# Nanobody design against an MmcQ/YjbR family protein

The target is an MmcQ/YjbR family DNA-binding protein from Actinomycetes, possibly a single domain of it.

Target sequence: MATEDDARTLALALPETSERPMYGTPAFYVVKKWFARMHEMPGVMVLPLAAEEHKHELVAADPGVFFTTPHYDGYAAVLVRLAEIGHEELGELLAEAWRLRAPRRLQR

Starting nanobody, numbered sequentially along the chain: QVQLVETGGGLVQPGGSLKLSCAASGSDISRYFMGWYRQAPGKQRELVATMFASGITRSEDSVKGRFTISRDNAKNTVYLQMNSLKPEDTAVYYCNAALPVDIDDEYWGQGTQVTVSS

Computed backbone of the complex, before any changes:
């Protein structure tokens, strides 16, 4: 299952990514747009999604991995328990979040 | 949109205390990440303390044990309690806010001067 270091490795492998803290927690950027960050709770990552419906589908399908809190109600973003997700699935979600924020020149 | 106004700065002797206030209007601060930053002359602005929307707090190492961030949701106000002040704490202190899902869109106050001198 994934760790914070695994998530960092997967995020930074994507084109033109960088890491800098946001309010003291790690955050990952494509050029100047964040696409992933560590939540203030240990072992939790926040990922933007294309739509809030995708959040509901993930949480419904696997509530042990995916969840939300009131502060994210109405937003297309999901919280991920890294200890409960596999590396392949995490890498796929990170790549999707990156594509949502990456400039068009970086996308096929 | 949110407007932020800092107050409570001033001149204080080393070892003294100050309490800064950041009054917010235009939105409910309980929805926001709130930060205190400081900028000394000739230096880059640096984060000193954070209040996450969840209520969890964090103080940076340079001020840990001396500075405490707190929030009063009824007054829509965030505070920075500053104890055991040192000359190196001299700076303009800024309040900052961002939504958890829109963290690239930050709001800043105008700042309040804190001067620690004999």
């Amino acid at each position: 299952m994934a760790t914070e270091d695994d998530a960092r490795t997967l995020a930074l492998a994507l084109p033109e990514t960088s890491e800098r803290p946001m309010y003291g927690t790690p955050a990952f950027y494509v050029v100047k747009k964040w696409f992933a960050r560590m939540h203030e709770m240990p072992g939790v990552m926040v990922l933007p999604l294309a739509a809030e419906e995708h959040k509901h589908e993930l949480v419904a399908a696997d509530p042990g991995v995916f969840f939300t809190t009131p502060h994210y109600d109405g937003y297309a973003a999901v919280l991920v328990r890294l200890a409960e997700i596999g590396h392949e699935e995490l890498g796929e979600l990170l790549a999707e979040a990156w594509r949502l924020r990456a400039p068009r020149r970086l996308q096929r | 949109q949110v407007q932020l106004v800092e107050t409570g700065g001033g001149l204080v002797q080393p070892g003294g205390s100050l309490k800064l206030s950041c009054a917010a209007s235009g939105s409910d601060i309980s929805r926001y990440f709130m930060g205190w930053y400081r900028q000394a002359p000739g230096k880059q602005r640096e984060l000193v303390a954070t209040m996450f929307a969840s209520g969890i707090t964090r103080s940076e190492d340079s001020v840990k044990g001396r500075f405490t961030i707190s929030r009063d949701n009824a007054k829509n106000t965030v505070y920075l309690q500053m104890n055991s002040l040192k000359p190196e704490d001299t700076a303009v202190y800024y309040c900052n806010a961002a939504l958890p899902v829109d963290i690239d869109d930050e709001y800043w106050g105008q700042g309040t001067q804190v001067t620690v001198s004999s």

All structures and outcomes here are computed predictions, not laboratory measurements.

## Variant 1

Q: With the starting nanobody as the reference, what does mutating its serine 54 to lysine do?

A: The modelled interface deteriorates sharply. In CDR2, Ser54 hydrogen-bonds to target Glu40, but the mutant has no reliable placement. Lysine complements the charge yet may be too long here.

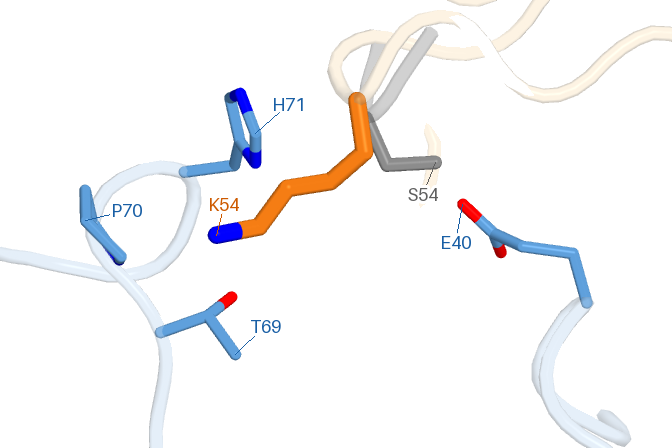
Serine 54 to lysine on the reference pose near target Glu40 and His71, with the old side chain gray, the new orange and target residues blue. In every panel, a dashed line is a polar contact in that particular model; the text counts only contacts that most of the models share.

## Variant 2

Q: What follows from isoleucine 56 to arginine in CDR2?

A: Predicted affinity is much lower. Ile56 only grazes target Glu40, so that contact hardly explains why the mutant's binding mode becomes uncertain.

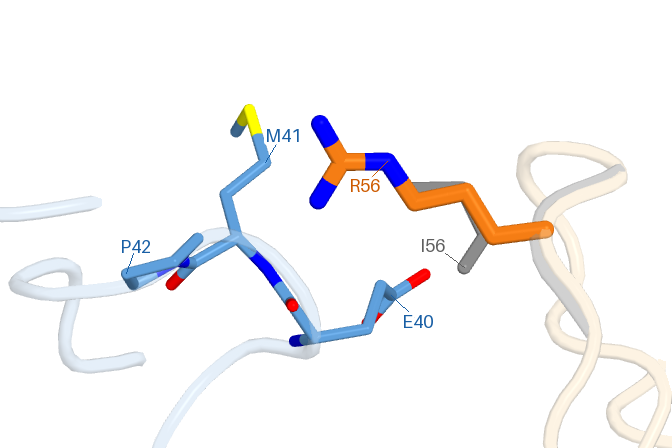
Isoleucine 56 to arginine on the reference pose, near target Glu40, Met41 and Pro42.

## Variant 3

Q: How does proline 100 to glycine in CDR3 fare?

A: It is computed to be strongly unfavorable. Pro100 rests against target Tyr72, while the mutant finds no dependable pose. Glycine removes the ring and probably loosens the loop.

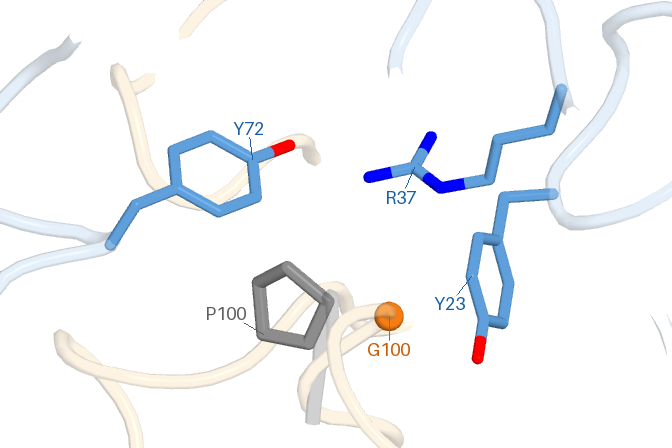
Proline 100 to glycine, with target Tyr23, Arg37 and Tyr72.

## Variant 4

Q: What about alanine 53 to leucine in CDR2?

A: The modelled interface deteriorates greatly. Ala53 lies against target His71 and hydrogen-bonds to it through the backbone. Leucine may crowd this close approach, and the model cannot place the mutant with confidence.

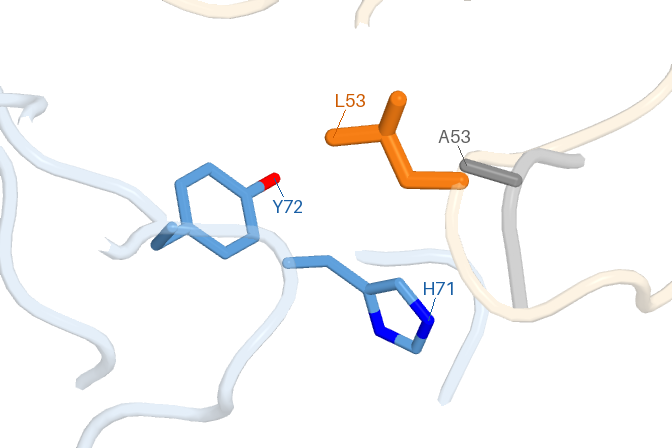
Alanine 53 to leucine, with target His71 and Tyr72.

## Variant 5

Q: What is the effect of threonine 50 to lysine in CDR2?

A: Predicted affinity is far lower. Thr50 sits against target Tyr23, where a long, charged side chain may not fit. No trustworthy complex emerges.

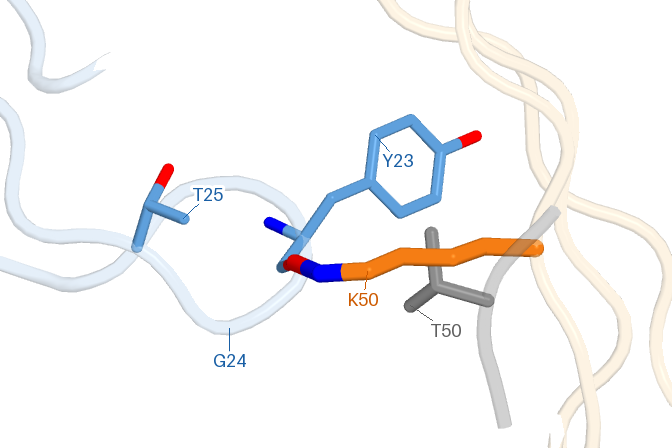
Threonine 50 to lysine, with target Tyr23, Gly24 and Thr25.

## Variant 6

Q: What comes of glutamate 106 to lysine in CDR3?

A: Predicted affinity is essentially unchanged, and the reference stays. Glu106 brushes target Tyr23, whereas lysine lies more fully against it. The position appears to tolerate either charge.

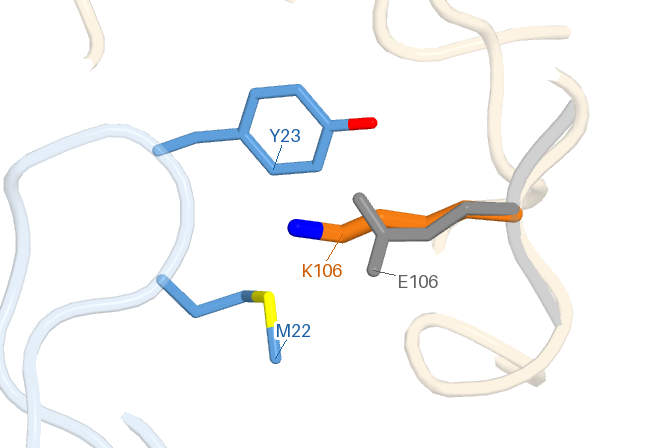
Glutamate 106 to lysine, with target Met22 and Tyr23.

## Variant 7

Q: How does the design respond to isoleucine 103 to proline in CDR3?

A: The mutation is computed to be highly unfavorable. Ile103 nestles among target Met22, Tyr23, Trp34 and Arg37. Proline probably fills this largely hydrophobic site poorly and constrains the backbone, and the mutant's pose is unresolved.

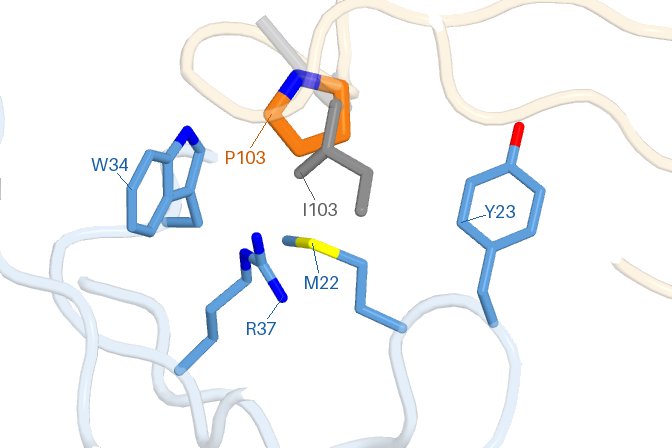
Isoleucine 103 to proline, with target Met22, Tyr23, Trp34 and Arg37.

## Variant 8

Q: What if isoleucine 56 to serine, leucine 99 to proline and isoleucine 103 to proline are combined?

A: The modelled interface deteriorates severely, leaving no reliable pose. Ile56 and Leu99 only skim target Glu40 and Tyr75, respectively. Pro103 had a similar effect alone and could suffice, so the other mutations cannot be judged.

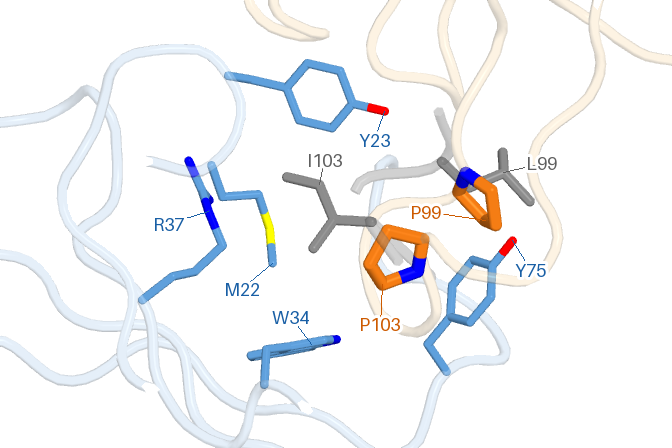
Isoleucine 103 to proline and leucine 99 to proline, with target Met22, Tyr23, Trp34, Arg37 and Tyr75.

## Variant 9

Q: What results from phenylalanine 52 to tryptophan, serine 54 to arginine and asparagine 96 to glycine?

A: Predicted affinity is much lower. In the reference, Phe52 contacts target Tyr23, Thr25 and Glu40, while Ser54 hydrogen-bonds to Glu40 and Asn96 to Tyr23. Added CDR2 bulk or lost hydrogen bonds could explain the uncertain placement, but no mutation is isolated.

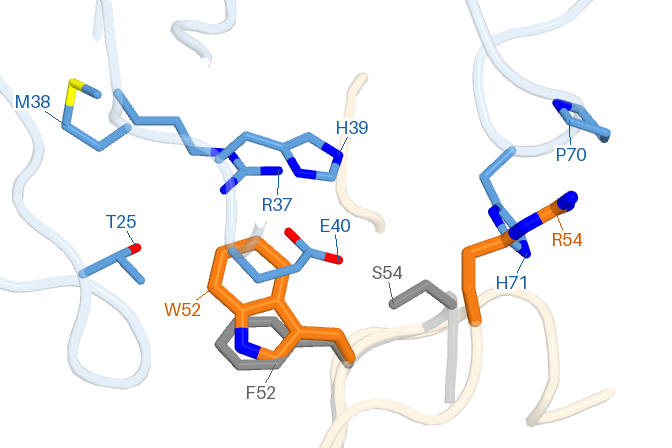
Phenylalanine 52 to tryptophan and serine 54 to arginine on the reference pose, near target Thr25, Glu40 and His71.

## Variant 10

Q: How do threonine 50 to isoleucine, phenylalanine 52 to arginine and proline 100 to tyrosine fare together?

A: The set is computed to be very unfavorable, with no settled binding mode. Thr50 and Phe52 both touch target Tyr23, and Pro100 meets target Tyr72. Any of the substitutions might disturb the fit to these rings.

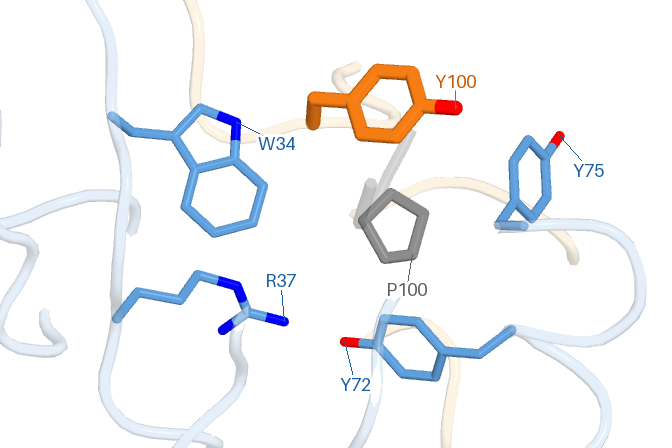
Proline 100 to tyrosine on the reference pose, near target Trp34, Arg37, Tyr72 and Tyr75.

## Variant 11

Q: What does aspartate 104 to tryptophan in CDR3 do?

A: The modelled interface deteriorates drastically. Asp104 leans on target Trp34 and hydrogen-bonds to its backbone. A bulky indole may not fit there, and the mutant cannot be positioned reliably.

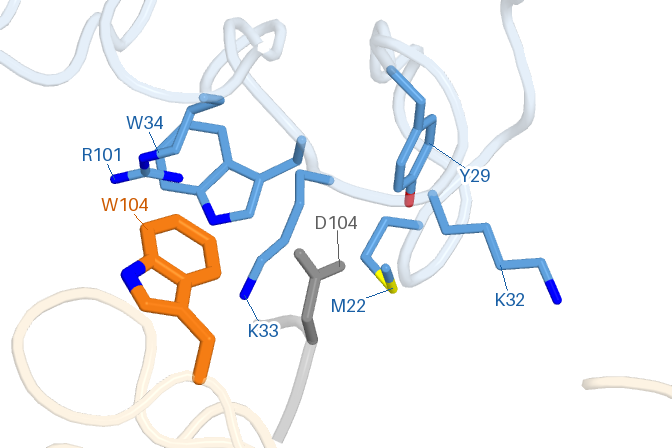
Aspartate 104 to tryptophan on the reference pose, near target Tyr29, Lys32, Lys33 and Trp34.

## Variant 12

Q: What follows from arginine 31 to lysine, phenylalanine 33 to asparagine and threonine 50 to aspartate?

A: Predicted affinity is far lower, and the pose is undetermined. In CDR1, Arg31 hydrogen-bonds to target Tyr75, and Phe33 lies against target Tyr23 and Arg37. Losing that ring or placing a charge at binder position 50, beside Tyr23, could matter, but the effects are inseparable.

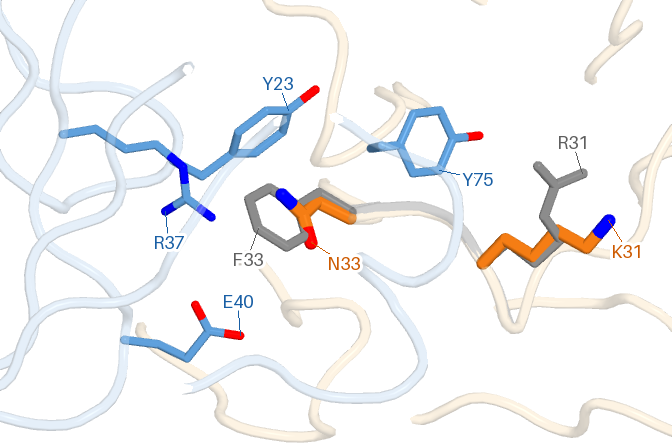
Phenylalanine 33 to asparagine and arginine 31 to lysine on the reference pose, near target Tyr23, Arg37 and Tyr75.

## Variant 13

Q: What about aspartate 104 to tyrosine?

A: This is computed to be strongly unfavorable. As with tryptophan, no dependable pose remains, suggesting that the spot beside target Trp34 suits a small acid better than a large ring. Nearby target Lys32 and Lys33 may also favor negative charge.

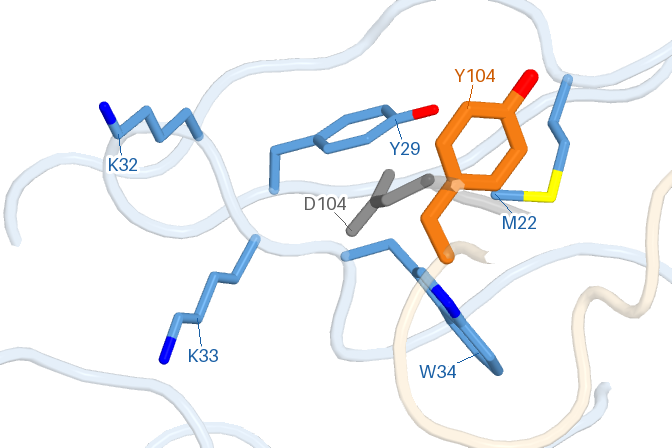
Aspartate 104 to tyrosine, with target Tyr29, Lys32, Lys33 and Trp34.

## Variant 14

Q: What is the effect of aspartate 105 to asparagine in CDR3?

A: Predicted affinity is higher, and this variant becomes the reference. The mutation removes a negative charge, but neither residue touches the target consistently, so contacts do not explain the gain.

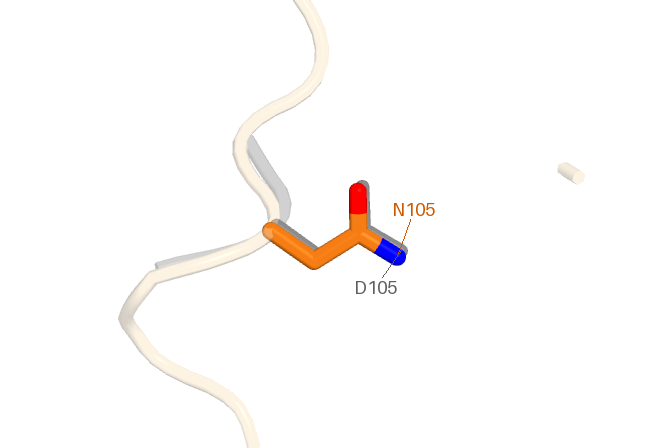
Aspartate 105 to asparagine, with no target residue close enough to draw.

## Variant 15

Q: How does phenylalanine 52 to tyrosine in CDR2 fare?

A: The modelled interface improves, and Tyr52 joins Asn105 in the reference. Phe52 lay against target Tyr23 and Glu40. Tyrosine keeps the Glu40 contact and hydrogen-bonds to the Tyr23 backbone, presumably through its added hydroxyl.

Binder Ile56 also settles against Glu40. These gains apparently outweigh losses in CDR3, where Pro100 gives up a backbone hydrogen bond to target Arg37, and Asp104 loses its contact with target Lys33 and its bond to the Trp34 backbone.

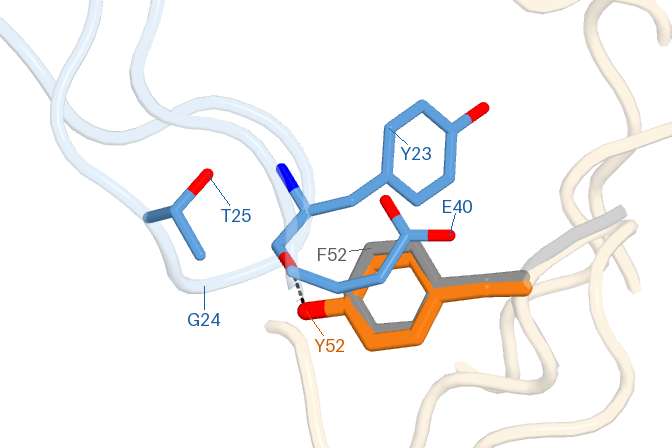
Phenylalanine 52 to tyrosine, with target Tyr23, Gly24, Thr25 and Glu40.

## Variant 16

Q: What comes of arginine 58 to serine in CDR2?

A: Predicted affinity is lower, so Arg58 stays. Arginine touches target Gly24 and hydrogen-bonds to its backbone, whereas serine seems too short to reach. Binder Arg31 regains its bond to target Tyr75, and Asp104 its hold on target Trp34, without making up the loss.

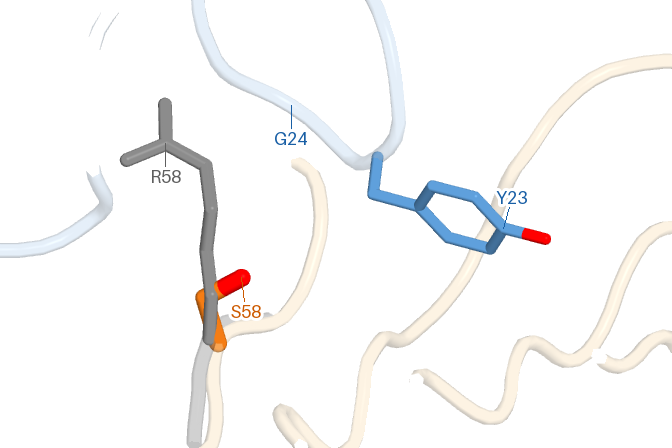
Arginine 58 to serine, with target Tyr23 and Gly24.

## Variant 17

Q: What results from phenylalanine 33 to tyrosine, asparagine 96 to serine and glutamate 106 to glutamine?

A: The modelled interface improves greatly, and all three mutations enter the reference. Tyr33 keeps phenylalanine's contacts with target Tyr23 and Arg37, reaches Glu40, and hydrogen-bonds to Arg37 and Glu40, as suits a hydroxyl that can both donate and accept. Ser96 preserves asparagine's hydrogen bond to Tyr23 with less packing. Where glutamate only brushed Tyr23, Gln106 hydrogen-bonds to it and lies against both it and target Met22.

Elsewhere, binder Pro100 recovers its backbone bond to Arg37, Ile103 contacts Arg37, and Asp104 bonds to target Tyr29, while Ala53 loses its backbone bond to target His71. The richer polar network plausibly explains the gain, though no single mutation can be credited.

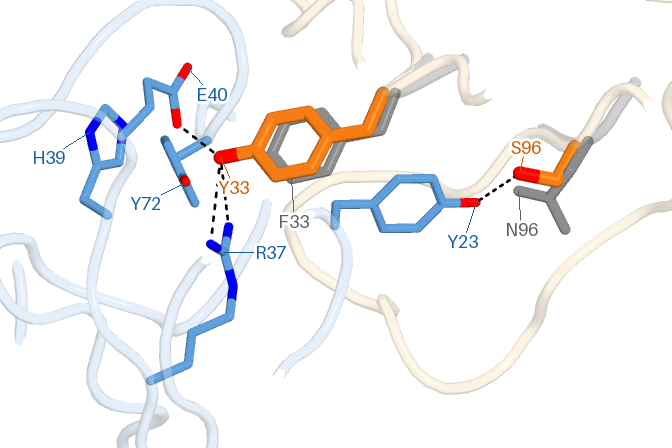
Phenylalanine 33 to tyrosine and asparagine 96 to serine, with target Tyr23, Arg37 and Glu40.

## Variant 18

Q: What does tyrosine 33 to proline in CDR1 do?

A: The mutation is computed to be severely unfavorable and is not kept. Proline lacks the aromatic ring and hydroxyl that engage target Tyr23, Arg37 and Glu40, and may distort the backbone. The mutant's placement is uncertain.

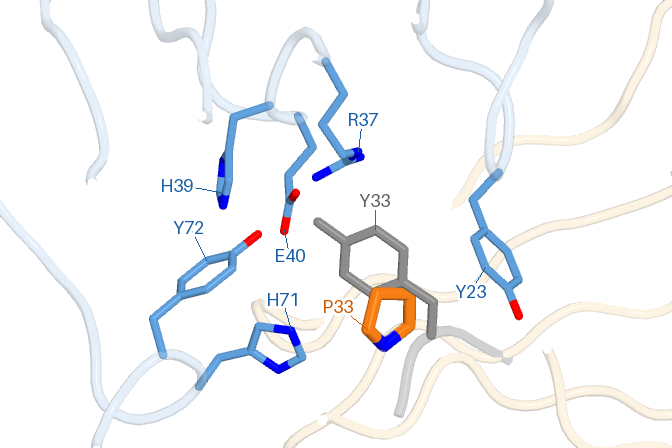
Tyrosine 33 to proline, with target Tyr23, Arg37 and Glu40.

## The final design

Variant 17 is the best overall, carrying Tyr33, Tyr52, Ser96, Asn105 and Gln106. Its interface is confidently modelled, and its predicted affinity is far higher than the starting nanobody's.

Final sequence: QVQLVETGGGLVQPGGSLKLSCAASGSDISRYYMGWYRQAPGKQRELVATMYASGITRSEDSVKGRFTISRDNAKNTVYLQMNSLKPEDTAVYYCSAALPVDIDNQYWGQGTQVTVSS

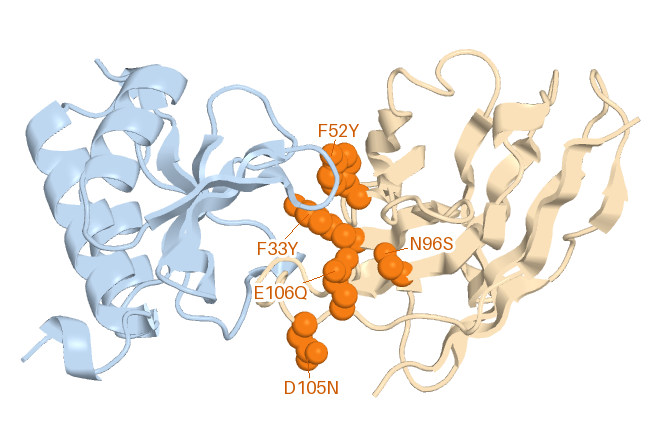
The final complex, with the target pale blue, the binder pale orange and side chains that differ from the start as orange spheres.

## What this target wants

The predictions favor surrounding target Tyr23 with packing and hydrogen bonds. The binder's Tyr33, framework Leu47, Thr50, Ala98 and Ile103 lie against it, polar Ser96 and Gln106 bond to it, and Tyr52 bonds to its backbone. The long Arg58 reaches neighboring target Gly24.

Target Arg37 and Glu40 appear to suit hydroxyl partners, with binder Tyr33 bonding to both and Ser54 to Glu40. Compact, nonpolar Ala53, Pro100 and Val101 cover target His71, Tyr72 and Tyr75. Hydrophobic Ile103 and small, acidic Asp104 engage the patch around target Trp34, and neutral asparagine is preferred to aspartate at binder position 105.

On the binder, the predictions argue against long basic side chains at 50, 54 and 56, leucine at 53, large aromatics at 104, glycine at 100, proline at 33 or 103, and shortening Arg58 to serine.